# Reading the interface of a minibinder and a tRNA methyltransferase

The target is a tRNA (guanine-N(7)-)-methyltransferase from Eubacteriales, or possibly one domain of it.

Target sequence: MRRRKKKGADLKLLSYTDCVFHENVEEMAGKWHERFGNENPIHIEVGTGKGQFITTLAELNPDKNYIAMEIKEEVLLHAVYKAKEKGLTNILFIWGDVKMLPEYFDVAELARIYVNFCDPWPKNRWAKRRLTHSDFLNIYRRVLDENGEIHFKTDNEKLFEFSLNEIAENDWKLKNISLDLANSNYEENVTTEYEDKFMAQGMKIYRLEAAKRK

Starting minibinder, 69 residues: GIDDLDLTEEQKEDLRYLVEYLEGYLKRFGFSDDEIKEKLKEYIEEVVDNEDYEIESLFRIIMRLVRNQ

Modelled complex:
Amino acid sequence: MRRRKKKGADLKLLSYTDCVFHENVEEMAGKWHERFGNENPIHIEVGTGKGQFITTLAELNPDKNYIAMEIKEEVLLHAVYKAKEKGLTNILFIWGDVKMLPEYFDVAELARIYVNFCDPWPKNRWAKRRLTHSDFLNIYRRVLDENGEIHFKTDNEKLFEFSLNEIAENDWKLKNISLDLANSNYEENVTTEYEDKFMAQGMKIYRLEAAKRK
Amino acid sequence: GIDDLDLTEEQKEDLRYLVEYLEGYLKRFGFSDDEIKEKLKEYIEEVVDNEDYEIESLFRIIMRLVRNQ
Repeated sequence: MRRRKKKGADLKLLSYTDCVFHENVEEMAGKWHERFGNENPIHIEVGTGKGQFITTLAELNPDKNYIAMEIKEEVLLHAVYKAKEKGLTNILFIWGDVKMLPEYFDVAELARIYVNFCDPWPKNRWAKRRLTHSDFLNIYRRVLDENGEIHFKTDNEKLFEFSLNEIAENDWKLKNISLDLANSNYEENVTTEYEDKFMAQGMKIYRLEAAKRK
Repeated sequence: GIDDLDLTEEQKEDLRYLVEYLEGYLKRFGFSDDEIKEKLKEYIEEVVDNEDYEIESLFRIIMRLVRNQ
């Protein structure tokens, strides 16, 4: 399915054997705290892009562990470069697909999942590809601990409407819903590269948090 | 055009929808009609050159064009 388009990016990415995981990632299930060398909460961004969001969080929160997951090797390579430039030691990278989370992580191994500006898949017959579809919500529920949360933001109003309904229908507690993030009271927002470009155009960003119901 | 591509009818319909979707995004970012035509030509050529017509690949190509303006 995934196309290999850029020569050398895959080889360069895999050369970072200290922090990049691609082959046999399922062997890490239940062992991520050991790999980080501490018991700090593990947060993951699925579809991390070029890594501005997750590397900024890792820099601001040395008492947390971060995993950046991205399917596109050339994109993930930029995130690795950012982490190395900042000297970060609390971040690891998975070159892989979000569908594999149940194989990559043990039950309740993660404390938080970030889903930022995922592909909206606007046709109804593509709904199962949306990262807030019930199939993915069930995956997230499995790998999140009892206090775990999904933090979601998007520029797409229809995807946000779908996500509100899907999350509510799948037994999550919705909170901190914003229909206009830039003009909200959410002061702790860390932005993505895409988010900065989109906000420069004066466009609205929608955000929510979804907590597991106990 | 899209009609001339060696694609199934469902793939052609999906591609037409995605091109229209890309047009919407490019207009939101302030591209002129001429710039949009040029970007759409680049998109179609990349789809053809990659020979991977799965819908997930097509959508990712479109969104990459949007993101890399």

The site includes a target loop running from F117 to W126, which mixes prolines and tryptophans with charged side chains. Target helices contribute R129, Y194 and F198, among others.

All structures and outcomes here come from computation, and none has been measured in an experiment. Each variant makes one or more swaps in the baseline, the best binder design so far.

## Helix 1 and the stretch from helix 2 into helix 3

Problem: The starting design has no reliable placement on the target, so its contacts are unknown. What happens with E10Q in helix 1, E54R in a loop and I55K in helix 3?

Solution: The predicted effect is negative. The swaps make the binder more positively charged, but its placement remains uncertain, so no contact explains the result.

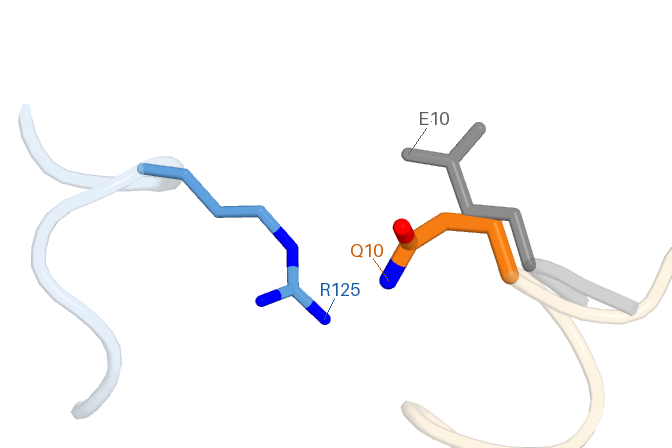
E10Q is shown with target R125, with the old side chain gray, the new one orange and the target blue. Dashes in these pictures mark polar contacts in a single prediction; some don't hold up in repeat predictions, and the text doesn't count them.

Problem: N50, in helix 2, also has no known contacts. How does N50D, which turns an amide into an acid, compare?

Solution: The calculation has no real preference. The binder still lacks a settled position, and the swap is dropped.

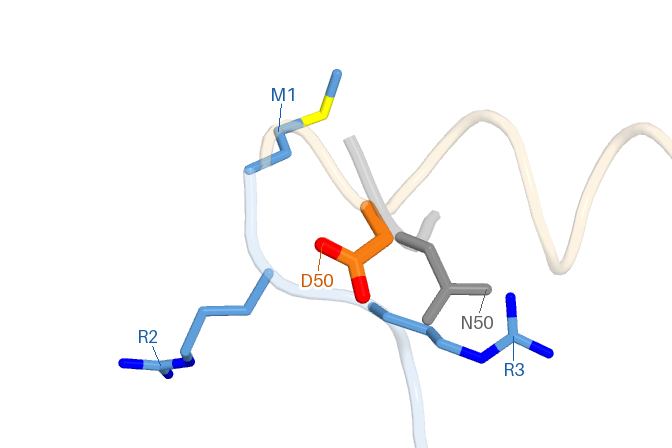
N50D is shown with target M1, R2 and R3, with the old binder overlaid on the new pose.

Problem: D14Y replaces a small helix 1 acid, its partners unknown, with a large aromatic residue. What is the effect?

Solution: This variant underperforms in silico. Neither design can be placed reliably, which leaves the cause open.

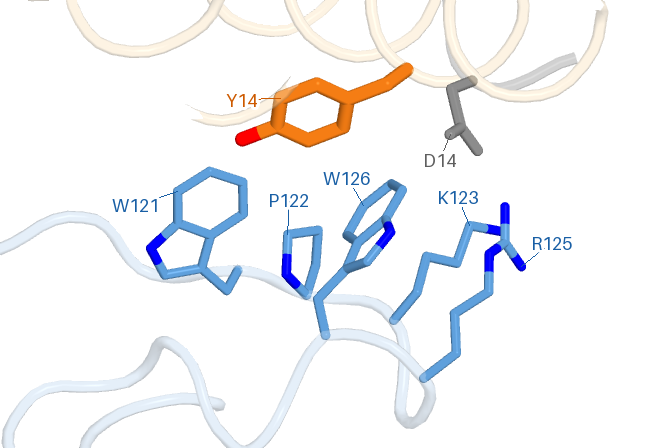
D14Y is shown with target W121, P122, K123, R125 and W126.

Problem: D49 in helix 2 has no contacts that can be assigned. Does D49E, which keeps the charge and adds one methylene group, matter?

Solution: The variant is expected to be a stronger binder and becomes the baseline. It now has a well-defined placement, although E49 makes no lasting contact with the target. Glutamate suits helices better than aspartate, so a steadier helix 2 is a plausible reason.

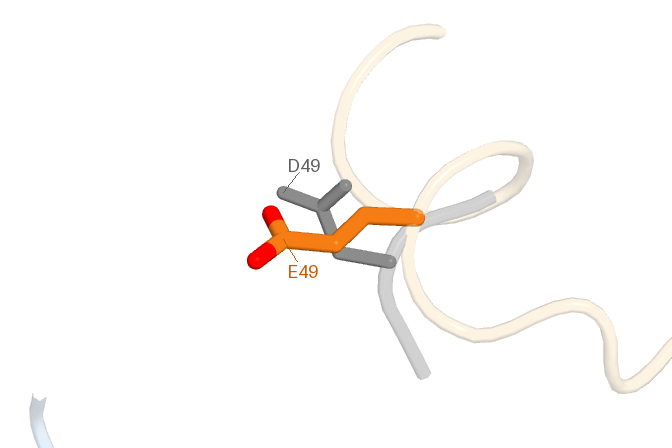
D49E is shown, with no target residue near enough to draw.

## Helices 1 and 3 against the target

Problem: In this baseline, L18 of helix 1 rests against target W126. What does L18P do?

Solution: It is strongly disfavored by the calculation, and the binder loses its defined placement. Proline cannot donate a backbone hydrogen bond, so it probably distorts the helix as well as removing leucine's packing.

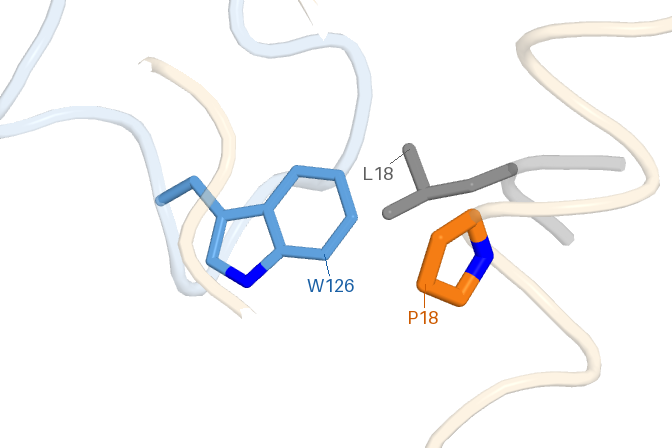
L18P is shown with target W126, with the variant overlaid on the earlier design's pose.

Problem: R28, further along helix 1, only grazes target D155 and M203. How does R28F fare?

Solution: The predicted effect is about neutral, so R28 stays. F28 lies against target F198 and M203, while binder R64 comes close to the like-charged target R3. That repulsion may offset the added packing.

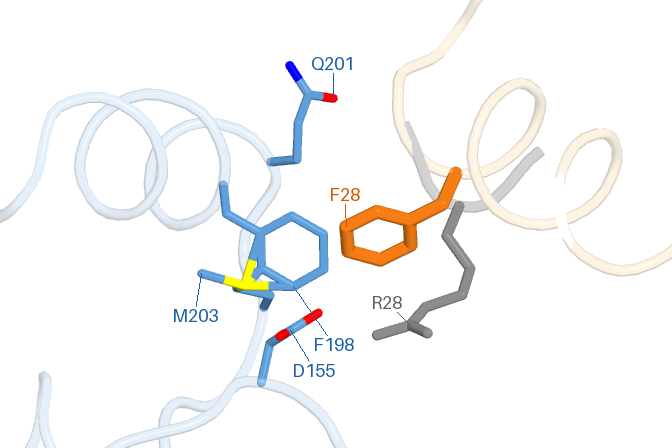
R28F is shown with target D155, F198, Q201 and M203.

Problem: N50 in helix 2 has no consistent partner. In helix 3, I55 touches target W126, and F59 covers target D119, P120, W121 and P122. What follows from combining N50S, I55V and F59M?

Solution: The variant outperforms the baseline in silico by a wide margin, and all three swaps carry forward. S50 brushes target R2, V55 reaches target W121 as well as W126, and M59 retains target D119 and W121. A smaller valine and a flexible methionine may seat helix 3 better, but no single swap can take the credit.

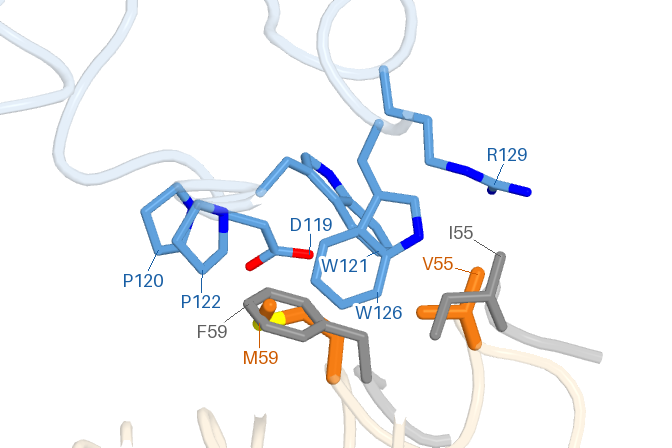
F59M and I55V are shown with target D119, P120, W121, P122, W126 and R129.

Problem: M59 now sits against target D119 and W121. What comes of M59I, another hydrophobic choice?

Solution: A weaker binder is expected, so M59 stays. I59 keeps both contacts and adds target W126, but binder Y17 loses its packing on that tryptophan. Isoleucine branches near the backbone and may fit this spot less easily than methionine.

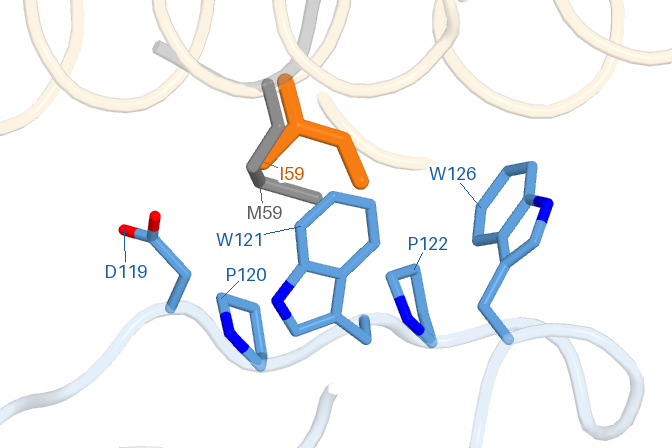
M59I is shown with target D119, P120, W121, P122 and W126.

## Around target P120 to W126

Problem: Binder E10 forms a salt bridge with target R125. D14 bridges to target K123 and R125 and touches W126, while V55 meets target W121 and W126. What do E10W, D14Q and V55E do together?

Solution: The predicted effect is strongly negative, and none is kept. W10 hardly reaches target R125, and Q14 makes hydrogen bonds in place of the salt bridges. E55 gains bridges to target K123 and R125 and a hydrogen bond to W126, but leaves W121. Binder Y21, M59 and R60 lose contacts with target N156, D119 and K72, respectively. The new charge pairs apparently fail to repay these losses, though the blame cannot be divided among the swaps.

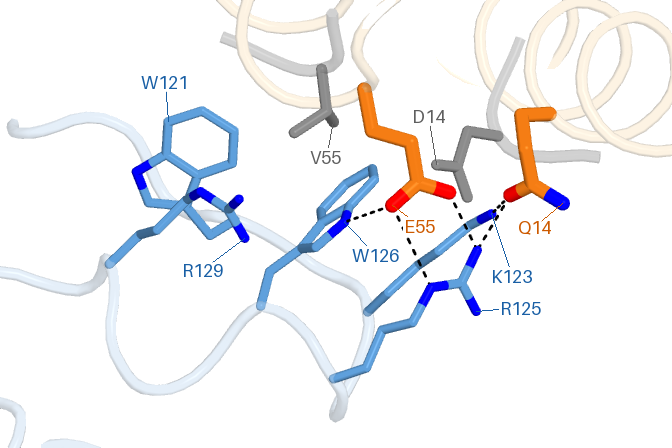
V55E and D14Q are shown with target W121, K123, R125, W126 and R129.

Problem: Y17 in helix 1 lies across target P122, K123 and W126. What happens when Y17D trades the ring for a short acid?

Solution: The swap is strongly favored by the calculation and joins the baseline. D17 still touches target K123 and forms a salt bridge with target R125. Binder E10 and D14 lose their bridges to target R125 and K123, respectively, and binder Y21 loses its hydrogen bond to target N156. A well-placed acid beside this basic patch seems to be worth more than the contacts given up.

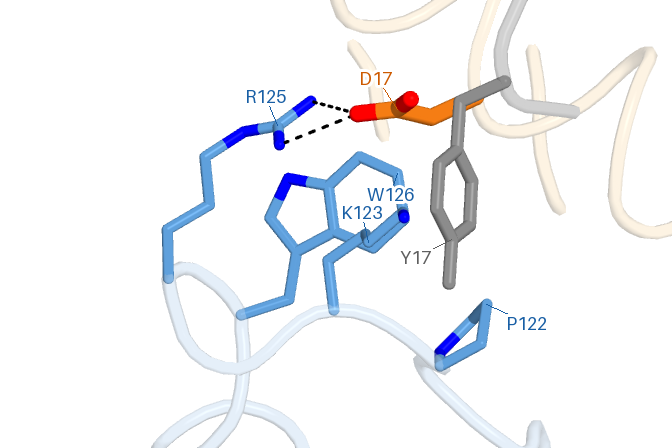
Y17D is shown with target P122, K123, R125 and W126.

Problem: One helical turn along, Y21 rests on target P120 and P122. How does Y21Q compare?

Solution: The variant is expected to be a much weaker binder and is set aside. Q21 keeps only target P122, and binder Y25 loses its hydrogen bond to target Y194. Binder D14 and D17 make new contacts with target W126, as does V55 with target R129. Aromatic rings stack well on prolines, and glutamine probably cannot replace that surface.

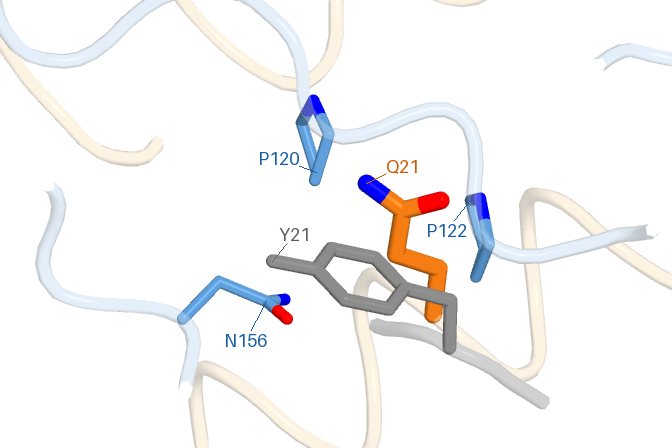
Y21Q is shown with target P120, P122 and N156.

Problem: D14 pairs with target R125 and leans on target W126. What is the effect of D14L, similar in shape but nonpolar?

Solution: It underperforms badly in silico, so D14 remains. L14 still meets target W126 but cannot form the salt bridge. Binder M59 loses target P120, which it touches in this baseline, while binder Y25 gains a hydrogen bond to target D155. This lone swap suggests that position 14 needs its charge.

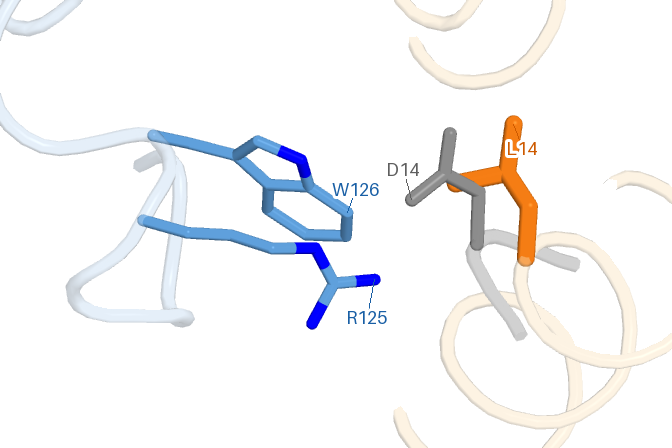
D14L is shown with target R125 and W126.

## The wider interface and the loop before helix 3

Problem: R28 in helix 1 makes only a glancing contact with target D155. Does R28H change anything?

Solution: The variant performs about as well in silico, and the baseline stands. H28 has no regular target partner, which suggests that arginine contributes little here.

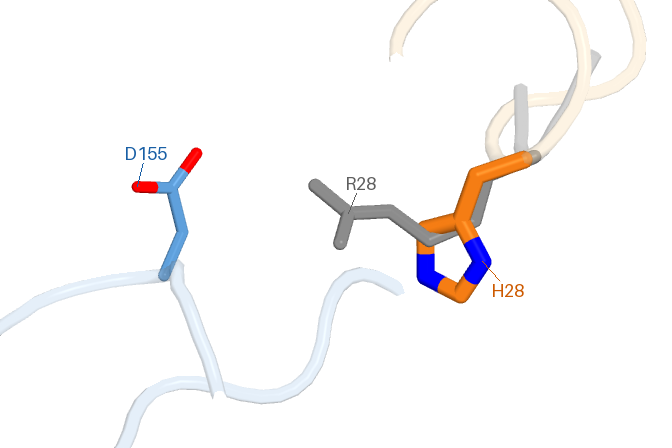
R28H is shown with target D155.

Problem: D14 and D17 both pair with target R125, and touch target W126 and K123, respectively. Y25 hydrogen-bonds to target Y194. What results from D14G, D17I and Y25A, all in helix 1?

Solution: The calculation heavily disfavors the set, and it is dropped. G14 scarcely touches target R125 and W126, I17 packs against target K123 and W126, and A25 holds no contact. Binder F29 gains packing on target Y194. Losing the polar links is a likely cost, and glycine may loosen the helix, but these effects cannot be separated.

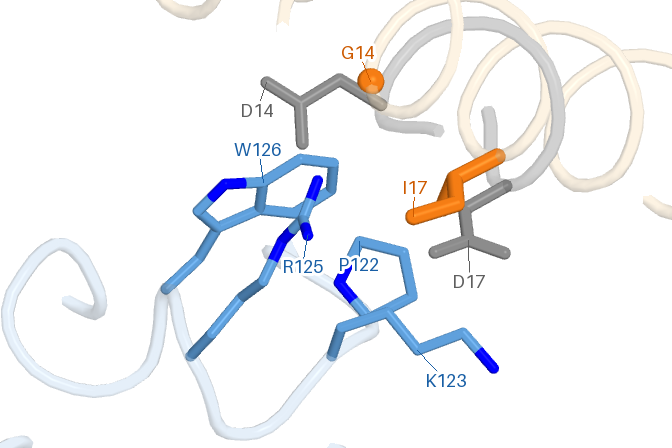
D17I and D14G are shown with target P122, K123, R125 and W126.

Problem: R67 in helix 3 hydrogen-bonds to the backbone of target F117 and lies against target F117 and Y194. What does the charge reversal R67E do?

Solution: Predicted binding is essentially unchanged, and R67 is retained. E67 instead makes a backbone hydrogen bond with target K197. Being near the end of the chain may let this position exchange partners cheaply.

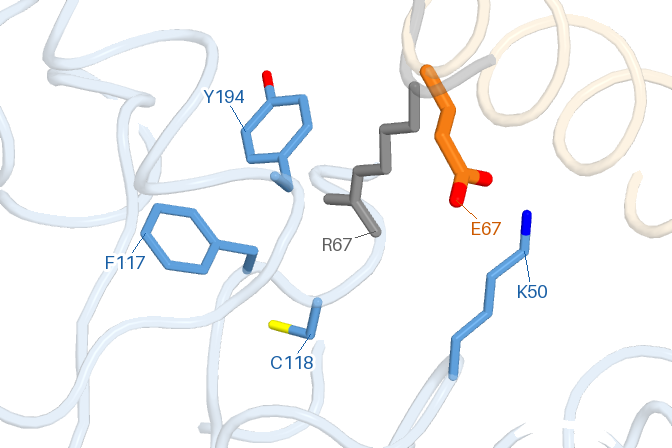
R67E is shown with target K50, F117, C118 and Y194.

Problem: D52, in the loop before helix 3, has no persistent contact with the target. How does D52W fare?

Solution: The predicted effect is large and negative, so D52 stays. W52 finds no steady partner either, yet the binder shifts. Binder D14 and L18 stop packing on target W126, and Y25 loses its bond to target Y194. D14 now hydrogen-bonds to target W126 and bridges to target R129, while D17 packs on that tryptophan. Direct contacts at position 52 do not explain this; the aspartate may help shape the loop that positions the helices.

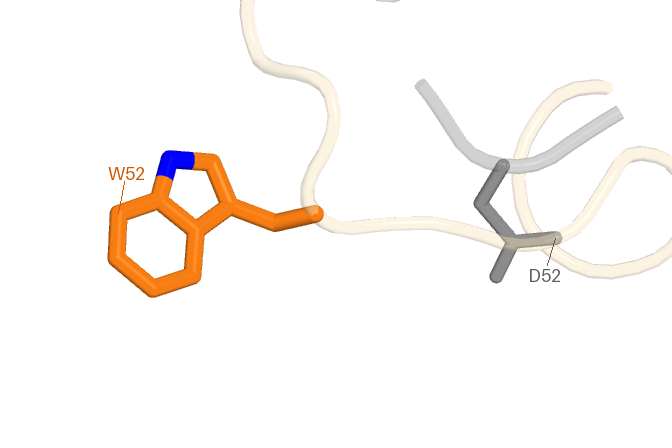
D52W is shown with the old binder overlaid on the new pose and no target residue near enough to draw.

Problem: D17 touches target K123 and pairs with target R125. Y21 covers target P120 and P122, and M63 in helix 3 also meets that P120. What happens with D17Y, Y21F and M63F?

Solution: A far weaker binder is expected, and the swaps are discarded. Y17 packs on target P122 and K123 without a salt bridge, F21 keeps both prolines, and F63 touches target D119 and P120. Binder E10 and D14 regain their earlier bridges, but Y25, E56 and M59 lose contacts with target Y194, R129 and P120, respectively. Undoing Y17D probably accounts for some of the drop, while the separate effects of the phenylalanines are unknown.

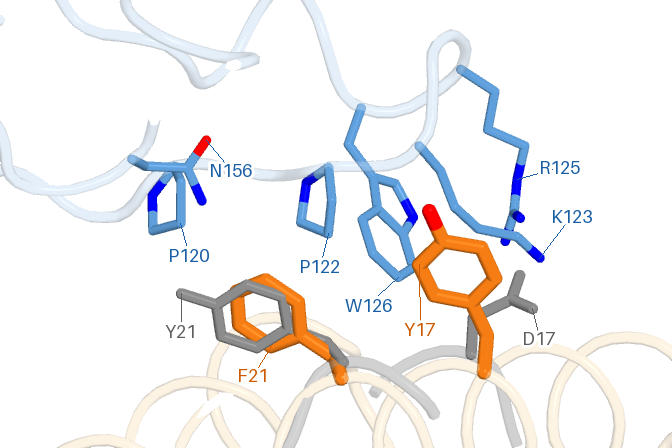
D17Y and Y21F are shown with target P120, P122, K123, R125, W126 and N156.

## The interface as a whole

The best design carries Y17D, D49E, N50S, I55V and F59M. It is expected to be a much stronger binder than the start, and its interface is modelled with confidence.

Final sequence: GIDDLDLTEEQKEDLRDLVEYLEGYLKRFGFSDDEIKEKLKEYIEEVVESEDYEVESLMRIIMRLVRNQ

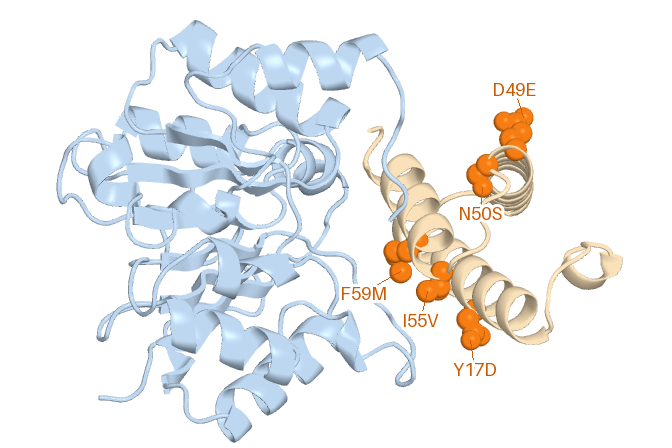
The final complex is shown with the target pale blue, the binder pale orange and the side chains that differ from the start as orange spheres.

The predictions favor a binder that meets the target's P120 to W126 loop with both charge and nonpolar surface. On helix 1, acids at 13, 14 and 17 pair with target R125, and single swaps support aspartate at 14 and 17. Leucine at 18 rests on target W126, and tyrosine at 21 covers the target's two prolines. On helix 3, the favored combination puts a small valine at 55 and a flexible methionine at 59 against target W121 and its neighbours.

Around this core, binder Y25 hydrogen-bonds to target Y194, F29 packs on target F198, Q201 and M203, and E56 pairs with target R129. Binder R60 and M63 touch target K72 and P120, respectively. None of these five is tested alone. Binder positions 28 and 67 tolerate the swaps tried, whereas glutamate at 49 and aspartate at 52 are favored even without steady target contacts.

The calculations argue against proline at binder position 18, loss of the acids at 14 and 17, glutamine in place of the ring at 21, isoleucine at 59 and tryptophan at 52, even when such a swap brings new contacts elsewhere.